Tuning a minibinder against a Corynebacterium guanosine polyphosphate pyrophosphohydrolase

The target was guanosine polyphosphate pyrophosphohydrolase from Corynebacterium, or possibly one domain of it.

Target sequence: MGAHQVLSPRILRAVNVAAAAHDGHYRKGSGIPYVSHIFSVMHVASKQGLDPEIEEDVLIACLLHDTIEDVPEKYSSEDILADFGPQVLDFVLSVTKDSSLPNWQARAHAYIERLNAAPYGAVVVAACDKLHNLSSMLADHEQVGEALWQRFSSAKEDQKWWYQAIYDVVERRAPGLPLLPEYAVKLRRLESL

Starting minibinder, 82 residues: SDEERLRLLRKIVIKVLAKLIAQGKDEEALKLVREYFRRMGVNPPKAQVKALEKIGKTVDPKDKEQYRAIAKLKEALEKLAQ

Predicted complex (target, then binder):
Amino acid sequence: MGAHQVLSPRILRAVNVAAAAHDGHYRKGSGIPYVSHIFSVMHVASKQGLDPEIEEDVLIACLLHDTIEDVPEKYSSEDILADFGPQVLDFVLSVTKDSSLPNWQARAHAYIERLNAAPYGAVVVAACDKLHNLSSMLADHEQVGEALWQRFSSAKEDQKWWYQAIYDVVERRAPGLPLLPEYAVKLRRLESL
Amino acid sequence: SDEERLRLLRKIVIKVLAKLIAQGKDEEALKLVREYFRRMGVNPPKAQVKALEKIGKTVDPKDKEQYRAIAKLKEALEKLAQ
């Protein structure tokens, strides 16, 4: 296995496109450039031992997973299809919240319903994304305590429900995914807050 | 749901196919539609012709660009099926 391309042309393009699309954007409450998130999500995905048939498309989808949601005017669903093909687009669409829904609870419940029916690769993208978000939230809580909850439009109990609901889908749809024990530990930490 | 996700994906695919055909990028459009069908489990060109016919029935006949793109791609797939 040793001499395969670590940075394939498709990955290189996806990195550059995603970084450019999110330029000037930051993680809420921290001032950290948004690209930190998408690279972290791709890094987690790279550690999951995925089927070579889908691995590169999962990595690309991790990099692009927020482009439709956050910056569709800079990099659209049509651009994803044209540049990376229908599987990458399918994965990104599967993890994009429906902004036409009126509130956080409606969007979150619809997301879970869609994820339950999504292809395996999309379930992996969601798992990696939420592990990074959960990990970051726990680290931020260590720094700022209960002030953390002021950053969200949803209540603390909604956040606990959200991460549990994601875990339940991932455990059912992708049992044995290597990140699951780490997610479970962090989920228990979240529940204790 | 699975149906809603697949419907959205199909709408985007048709839109991009129409754009490519309108730009004279017929070869790229053919490559894209074949990849789309393969991912849907529809592999031989003969089966792809039938699948494209079904999609064509869902397109608004007043959308000339989409209708034209489907007709052109069906003709190309028919040639591959020979």

Every structure and every verdict on binding here came from prediction, and none was measured.

1. L8S/I12L came out far behind the starting design in the prediction. Both positions lay on the binder's first helix, where Leu8 had rested against the target's Leu93, and Ile12 had sat among the target's Ser77, Glu78, Leu81, Leu89 and Leu93. The small, polar Ser8 made no lasting contact, and Leu12 no longer reached Glu78 or Leu93. The binder's Leu9 also came away from the target's Leu89 and Asp90. Poorer coverage of this leucine-rich patch was the likely cause, though the cost could not be divided between the mutations. The starting design remained the baseline.

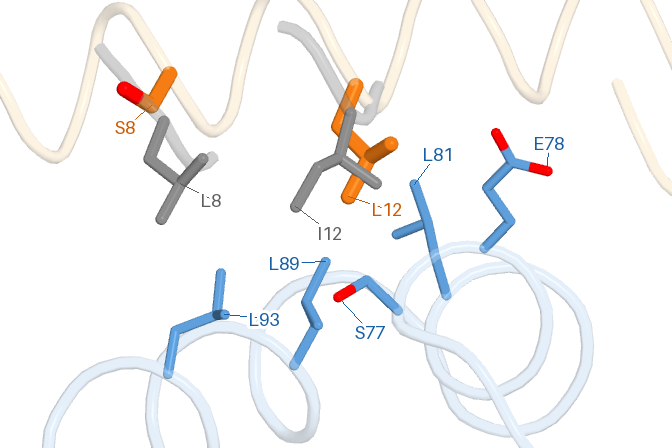
I12L and L8S near target residues Ser77, Glu78, Leu81, Leu89 and Leu93, with old side chains in gray, new ones in orange and the target's residues in blue. The close-ups each come from a single predicted structure, whose polar contacts are dashed; the text goes by what most predictions agree on, which may be fewer bonds.

2. R5W produced a large predicted loss and was dropped. Arg5, on the binder's first helix, had formed a salt bridge with the target's Asp90 while lying against its Ser94 and Pro119. With tryptophan there, the binder could not be placed reliably on the target. A rigid, uncharged ring cannot pair with a carboxylate as arginine does, so the missing charge, the added bulk or both were plausibly responsible.

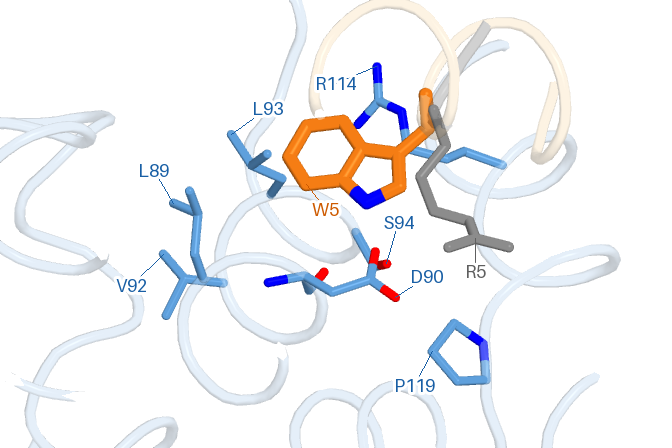
R5W, with the variant laid onto the earlier design's pose, near target residues including Asp90, Leu93, Ser94 and Pro119.

3. K15H/E35Y was predicted to be deleterious. On the binder's first helix, Lys15 had made a salt bridge to the target's Glu78, whereas the shorter, mostly uncharged histidine found no steady partner. On the second helix, Glu35 had touched only the target's Pro86, and Tyr35 extended this to Gln87 and Asp90, with a hydrogen bond to the latter. The binder also sat differently on the target, so these new contacts were not simple additions to the old interface. The lost charge pair may have outweighed them, and neither mutation was kept.

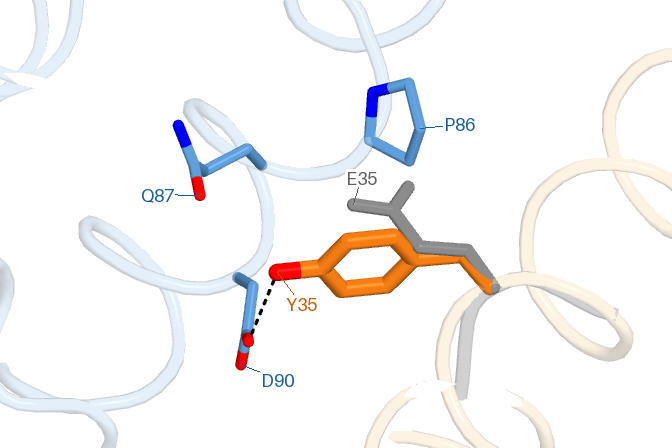
E35Y beside the target's Pro86, Gln87 and Asp90, with the old binder laid onto the new pose.

4. With I12H/K15Y, the design fell far behind the baseline in the prediction. The binder's His12 hydrogen-bonded to the target's Ser77 and still met Leu89, but gave up isoleucine's contacts with Glu78, Leu81 and Leu93. The binder's Tyr15 lay against the target's Glu78 without replacing the salt bridge. A new hydrogen bond was apparently poor compensation for losing both nonpolar packing and a charge pair, and the baseline stood.

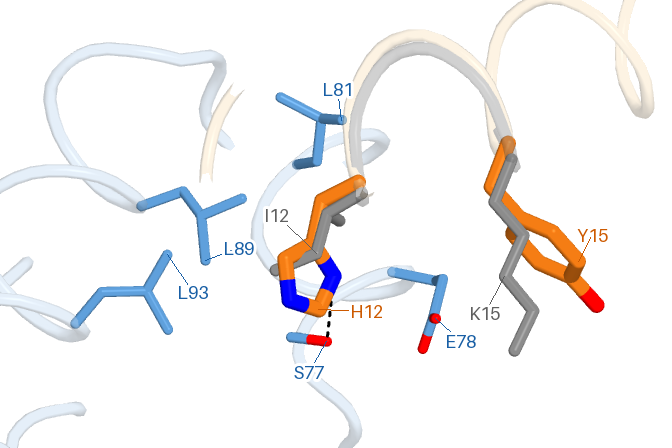
I12H and K15Y with the target's Ser77, Glu78, Leu81, Leu89 and Leu93.

5. L8Y/L32Y was predicted to be strongly deleterious and was discarded. The binder's Leu8 had met the target's Leu93, and Leu32, on the binder's second helix, had met the target's Leu81. No trustworthy arrangement of the complex emerged for the variant. Tyrosine is larger than leucine and carries a polar hydroxyl, which may have suited these leucine-to-leucine contacts poorly, but either mutation could have done most of the damage.

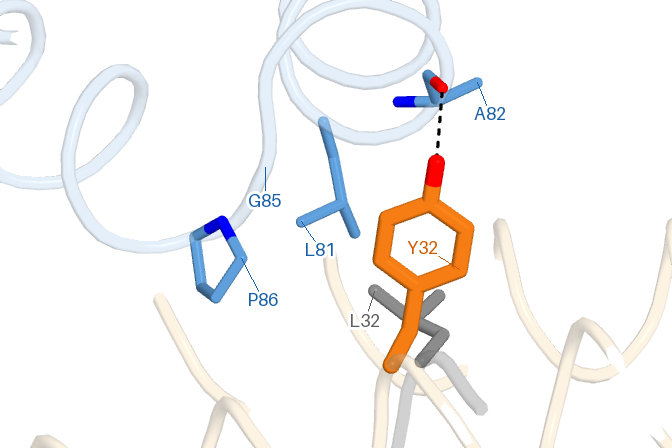
L32Y near the target's Leu81, Ala82, Gly85 and Pro86.

6. K15Y on its own gave a large predicted loss. It removed the binder lysine that had paired with the target's Glu78, and the binder's placement became uncertain. This mutation could therefore have been enough to account for step 4, which left the effect of His12 unresolved. Together with step 3, it suggested that a flexible, positive side chain suited the spot opposite Glu78 better than a ring did. The binder kept Lys15.

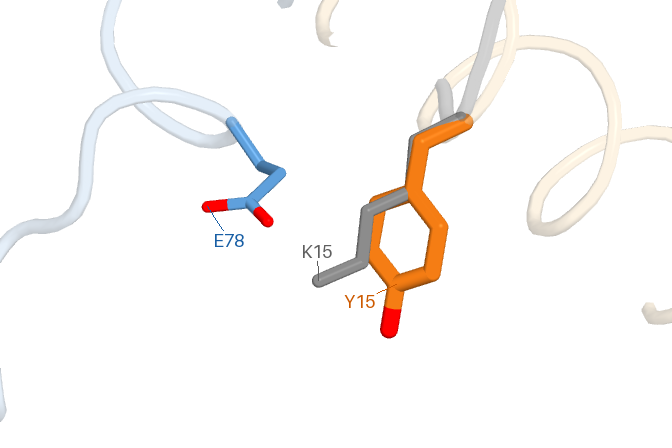
K15Y and the target's Glu78.

7. The prediction put R5N/I12M far behind, so the baseline was unchanged. Asparagine is too short to reach as far as the binder's Arg5 had, and it lacks the charge for a salt bridge with the target's Asp90. Methionine kept binder position 12 nonpolar but replaced a branched side chain with a longer, more flexible one. The variant gave no dependable pose to inspect. Step 2 made the loss of Arg5 a reasonable suspect, without clearing Met12.

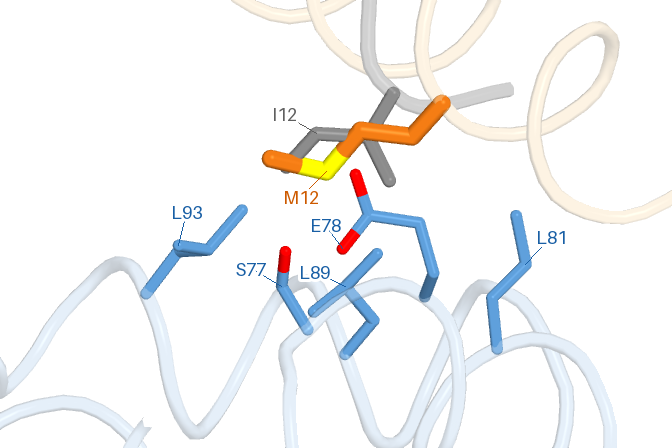
I12M among the target's Ser77, Glu78, Leu81, Leu89 and Leu93.

8. I12T/E75K came out ahead in the prediction and became the new baseline. Threonine branches close to the backbone, as isoleucine does, and the binder's Thr12 retained the contacts with the target's Ser77, Glu78, Leu81 and Leu89, though not Leu93. Lys75, on the binder's fourth helix, had no stable contact with the target, and neither had the glutamate before it. Elsewhere, the binder's Arg39 gained contact with the target's Asp90, while the binder's Tyr36 eased off the target's Pro86. These shifts did not clearly explain the gain, and neither mutation could be credited alone.

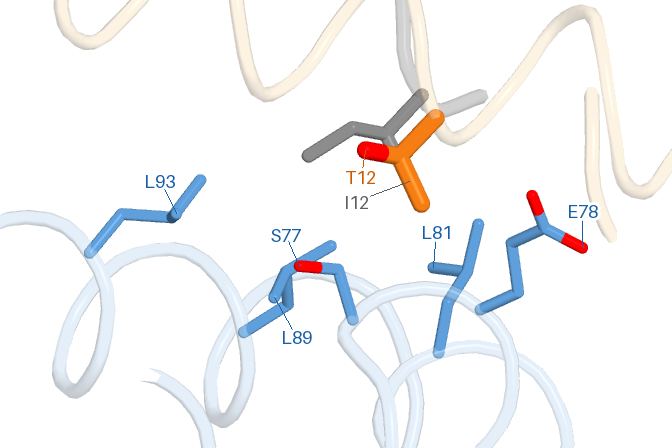
I12T with the target's Ser77, Glu78, Leu81, Leu89 and Leu93.

9. R39Y was predicted to be beneficial and was carried forward. In the baseline, Arg39 on the binder's second helix had lain against the target's Pro86, Gln87 and Asp90, with a hydrogen bond to Gln87 and a salt bridge to Asp90. Tyr39 covered the same residues and hydrogen-bonded to Asp90 instead. The binder's Arg5 and Leu9 also picked up the target's Pro119 and Pro86, respectively. Aromatic rings often sit well against proline, and Asp90 still had Arg5 as a charged partner, which may explain why this salt bridge was dispensable.

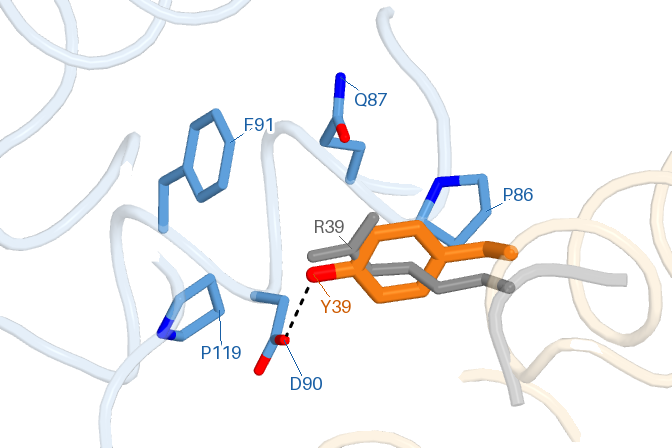
R39Y near the target's Pro86, Gln87, Asp90, Phe91 and Pro119.

10. D2A/Y36E brought a large predicted loss and was not kept. Asp2, at the start of the binder's first helix, had rested on the target's Ala117, which Ala2 only grazed. Position 36, on the binder's second helix, merely brushed the target's Pro86 as either tyrosine or glutamate. Such small contact changes did not explain so large an effect. Possibly an extra negative charge was unwelcome near an acidic target surface, or the original residues helped hold the binder in shape.

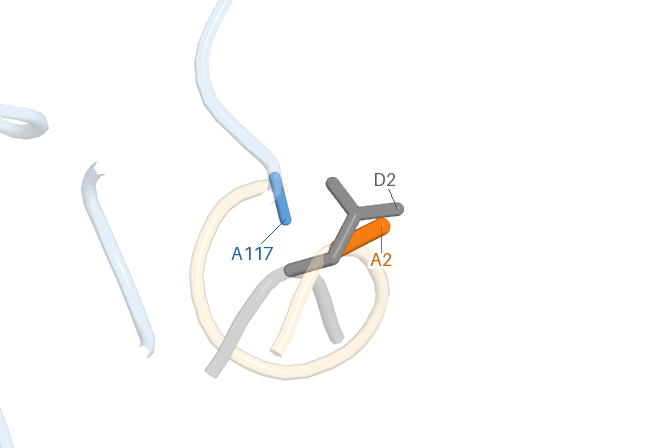
D2A beside the target's Ala117.

11. T12I/E35Q was predicted to be neutral, and the baseline stayed as it was. Restoring the binder's Ile12 recovered the contact with the target's Leu93, and the binder's Gln35 sat on the target's Pro86 as glutamate had. Meanwhile, the binder's Asp2 and Leu9 lost touch with the target's Ala117 and Pro86, respectively. Threonine and isoleucine looked about equally acceptable in this setting, a further reason not to assign the gain in step 8 to Thr12 alone.

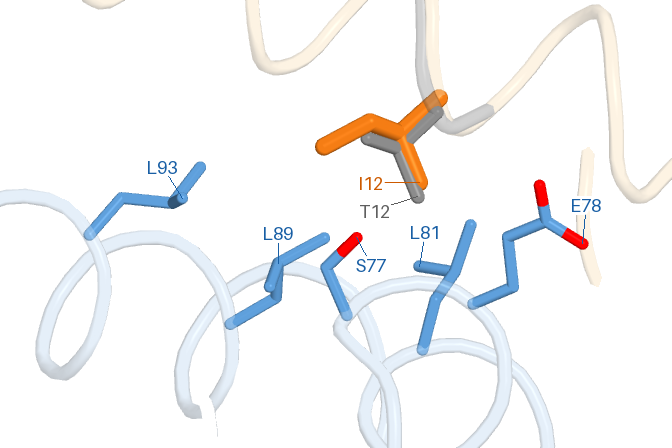
T12I among the target's Ser77, Glu78, Leu81, Leu89 and Leu93.

12. R5L/L9Y landed far behind in the prediction and was set aside. The binder's Arg5 had touched the target's Ser94 and Pro119 and formed the salt bridge to Asp90. One helical turn along, Leu9 had fitted against the target's Pro86, Leu89 and Asp90. The variant had no convincing docked arrangement, as with the earlier replacements of Arg5. Losing the charge was again a plausible cause, although crowding by the larger Tyr9 could also have contributed.

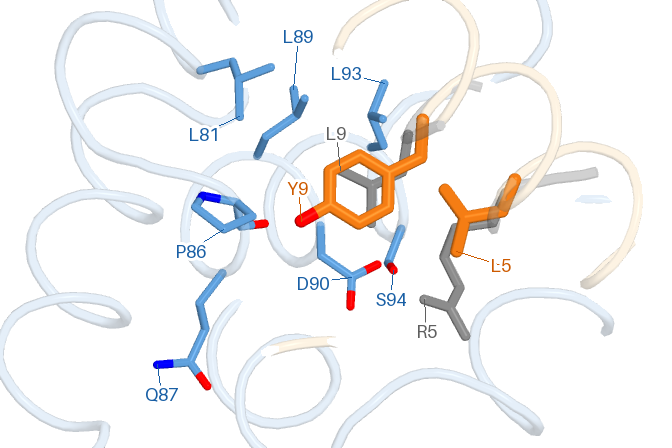
R5L and L9Y near target residues including Pro86, Leu89, Asp90, Leu93 and Ser94.

13. I55V came out level with the baseline in the prediction and was not adopted. Position 55 lay on the binder's third helix, and neither isoleucine nor valine made a persistent contact with the target. Trimming a nonpolar side chain by one carbon away from the interface apparently mattered little.

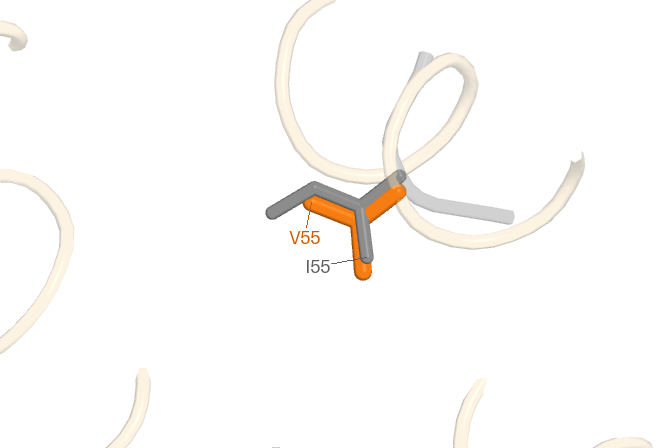
I55V, with no target residue close enough to be drawn.

14. For A22E/E35Q, there was neither a predicted gain nor a predicted loss to speak of, and the baseline held. Position 22 on the binder's first helix did not engage the target before or after, and the binder's Gln35 again preserved the contact with the target's Pro86. Along with step 11, this suggested that position 35 did not need a negative charge to do its job.

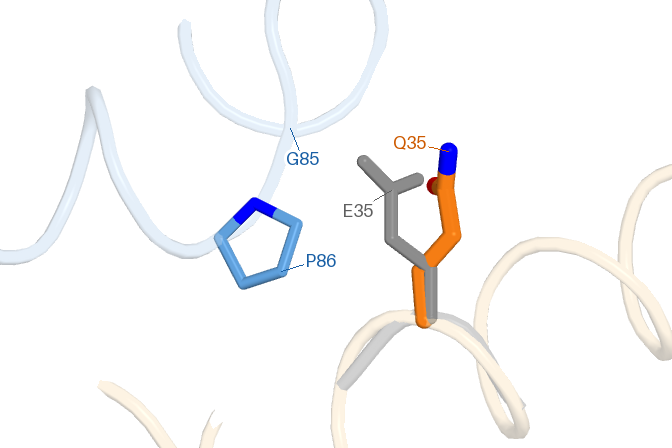
E35Q beside the target's Gly85 and Pro86.

15. L8M was predicted to be neutral. In this baseline, the binder's Leu8 only skimmed the target's Leu93, and the longer methionine made fuller contact with it. That added packing brought no clear benefit, perhaps because the position now lay at the margin of the interface. Leucine was retained.

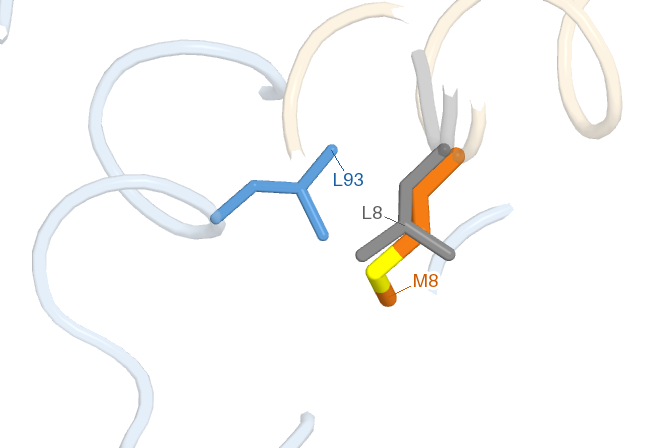
L8M and the target's Leu93.

16. T12R came out behind in the prediction. The binder's Arg12 hydrogen-bonded to the target's Ser77 and lay along Leu89 and Leu93, but abandoned threonine's contacts with Glu78 and Leu81. The binder's Lys15 regained a salt bridge to the target's Glu78, yet binder residues Asp2, Arg5 and Leu9 lost their respective contacts with the target's Ala117, Ser94 and Pro86. A long, charged side chain at this largely nonpolar site probably disturbed the seating of the first helix. Thr12 stayed.

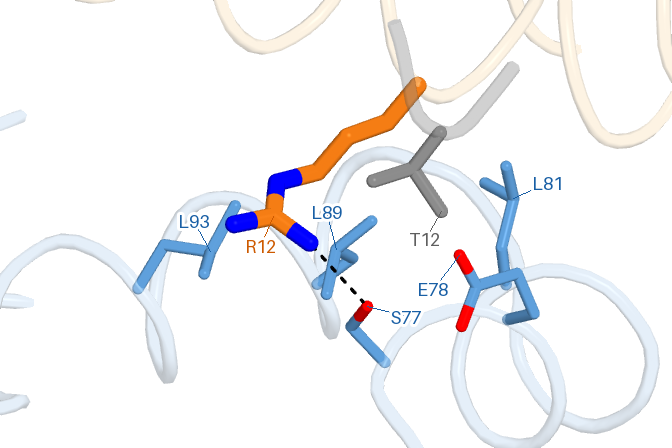
T12R with the target's Ser77, Glu78, Leu81, Leu89 and Leu93.

17. L20W gave a predicted gain and entered the baseline. Leu20, toward the far end of the binder's first helix, had made no consistent contact with the target, whereas Trp20 reached the target's Ala82. Alanine's small side chain leaves room for a broad ring, so the tryptophan probably helped by extending the nonpolar interface onto surface that leucine had not covered.

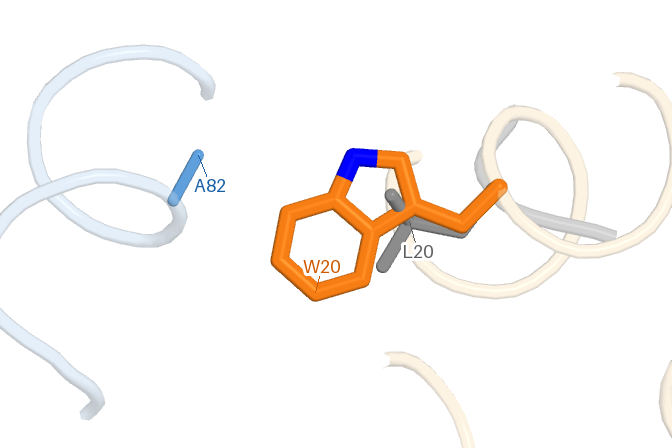
L20W beside the target's Ala82.

The best design overall was the one from step 17, carrying I12T/L20W/R39Y/E75K. It came out far ahead of the starting design in the prediction, and its interface was modelled with confidence.

Final sequence: SDEERLRLLRKTVIKVLAKWIAQGKDEEALKLVREYFRYMGVNPPKAQVKALEKIGKTVDPKDKEQYRAIAKLKKALEKLAQ

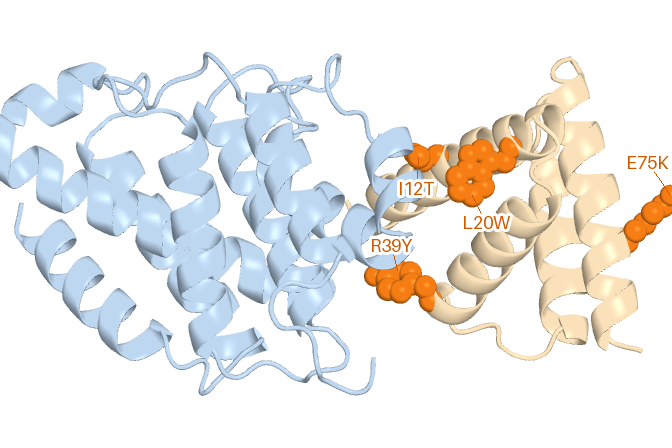
The whole final complex, with the target in pale blue, the binder in pale orange and the side chains changed by I12T/L20W/R39Y/E75K as orange spheres.

The predictions favored a binder whose first two helices covered the target's nonpolar patch around Leu81, Pro86, Leu89 and Leu93, with positive side chains facing the acidic residues on either side. On the binder, that meant arginine at position 5 for the target's Asp90 and lysine at position 15 for its Glu78, although the latter pair touched without a salt bridge in the final model. Between and beside them, the binder's Leu9, Val13, Val16 and Leu32 supplied aliphatic packing, though none was tested alone, and position 12 did best with a compact, branched threonine or isoleucine. Aromatic residues were favored at binder position 39, where tyrosine met the target's Pro86 and hydrogen-bonded to Asp90, and at position 20, where tryptophan reached the target's Ala82. The binder tolerated Met8, Glu22, Gln35 and Val55.

The predictions disfavored every variant that replaced the binder's Arg5 or Lys15, as well as arginine at position 12. They also went against L8S/I12L, L8Y/L32Y and D2A/Y36E, so those pairs were best avoided, even though the individual mutations were never separated.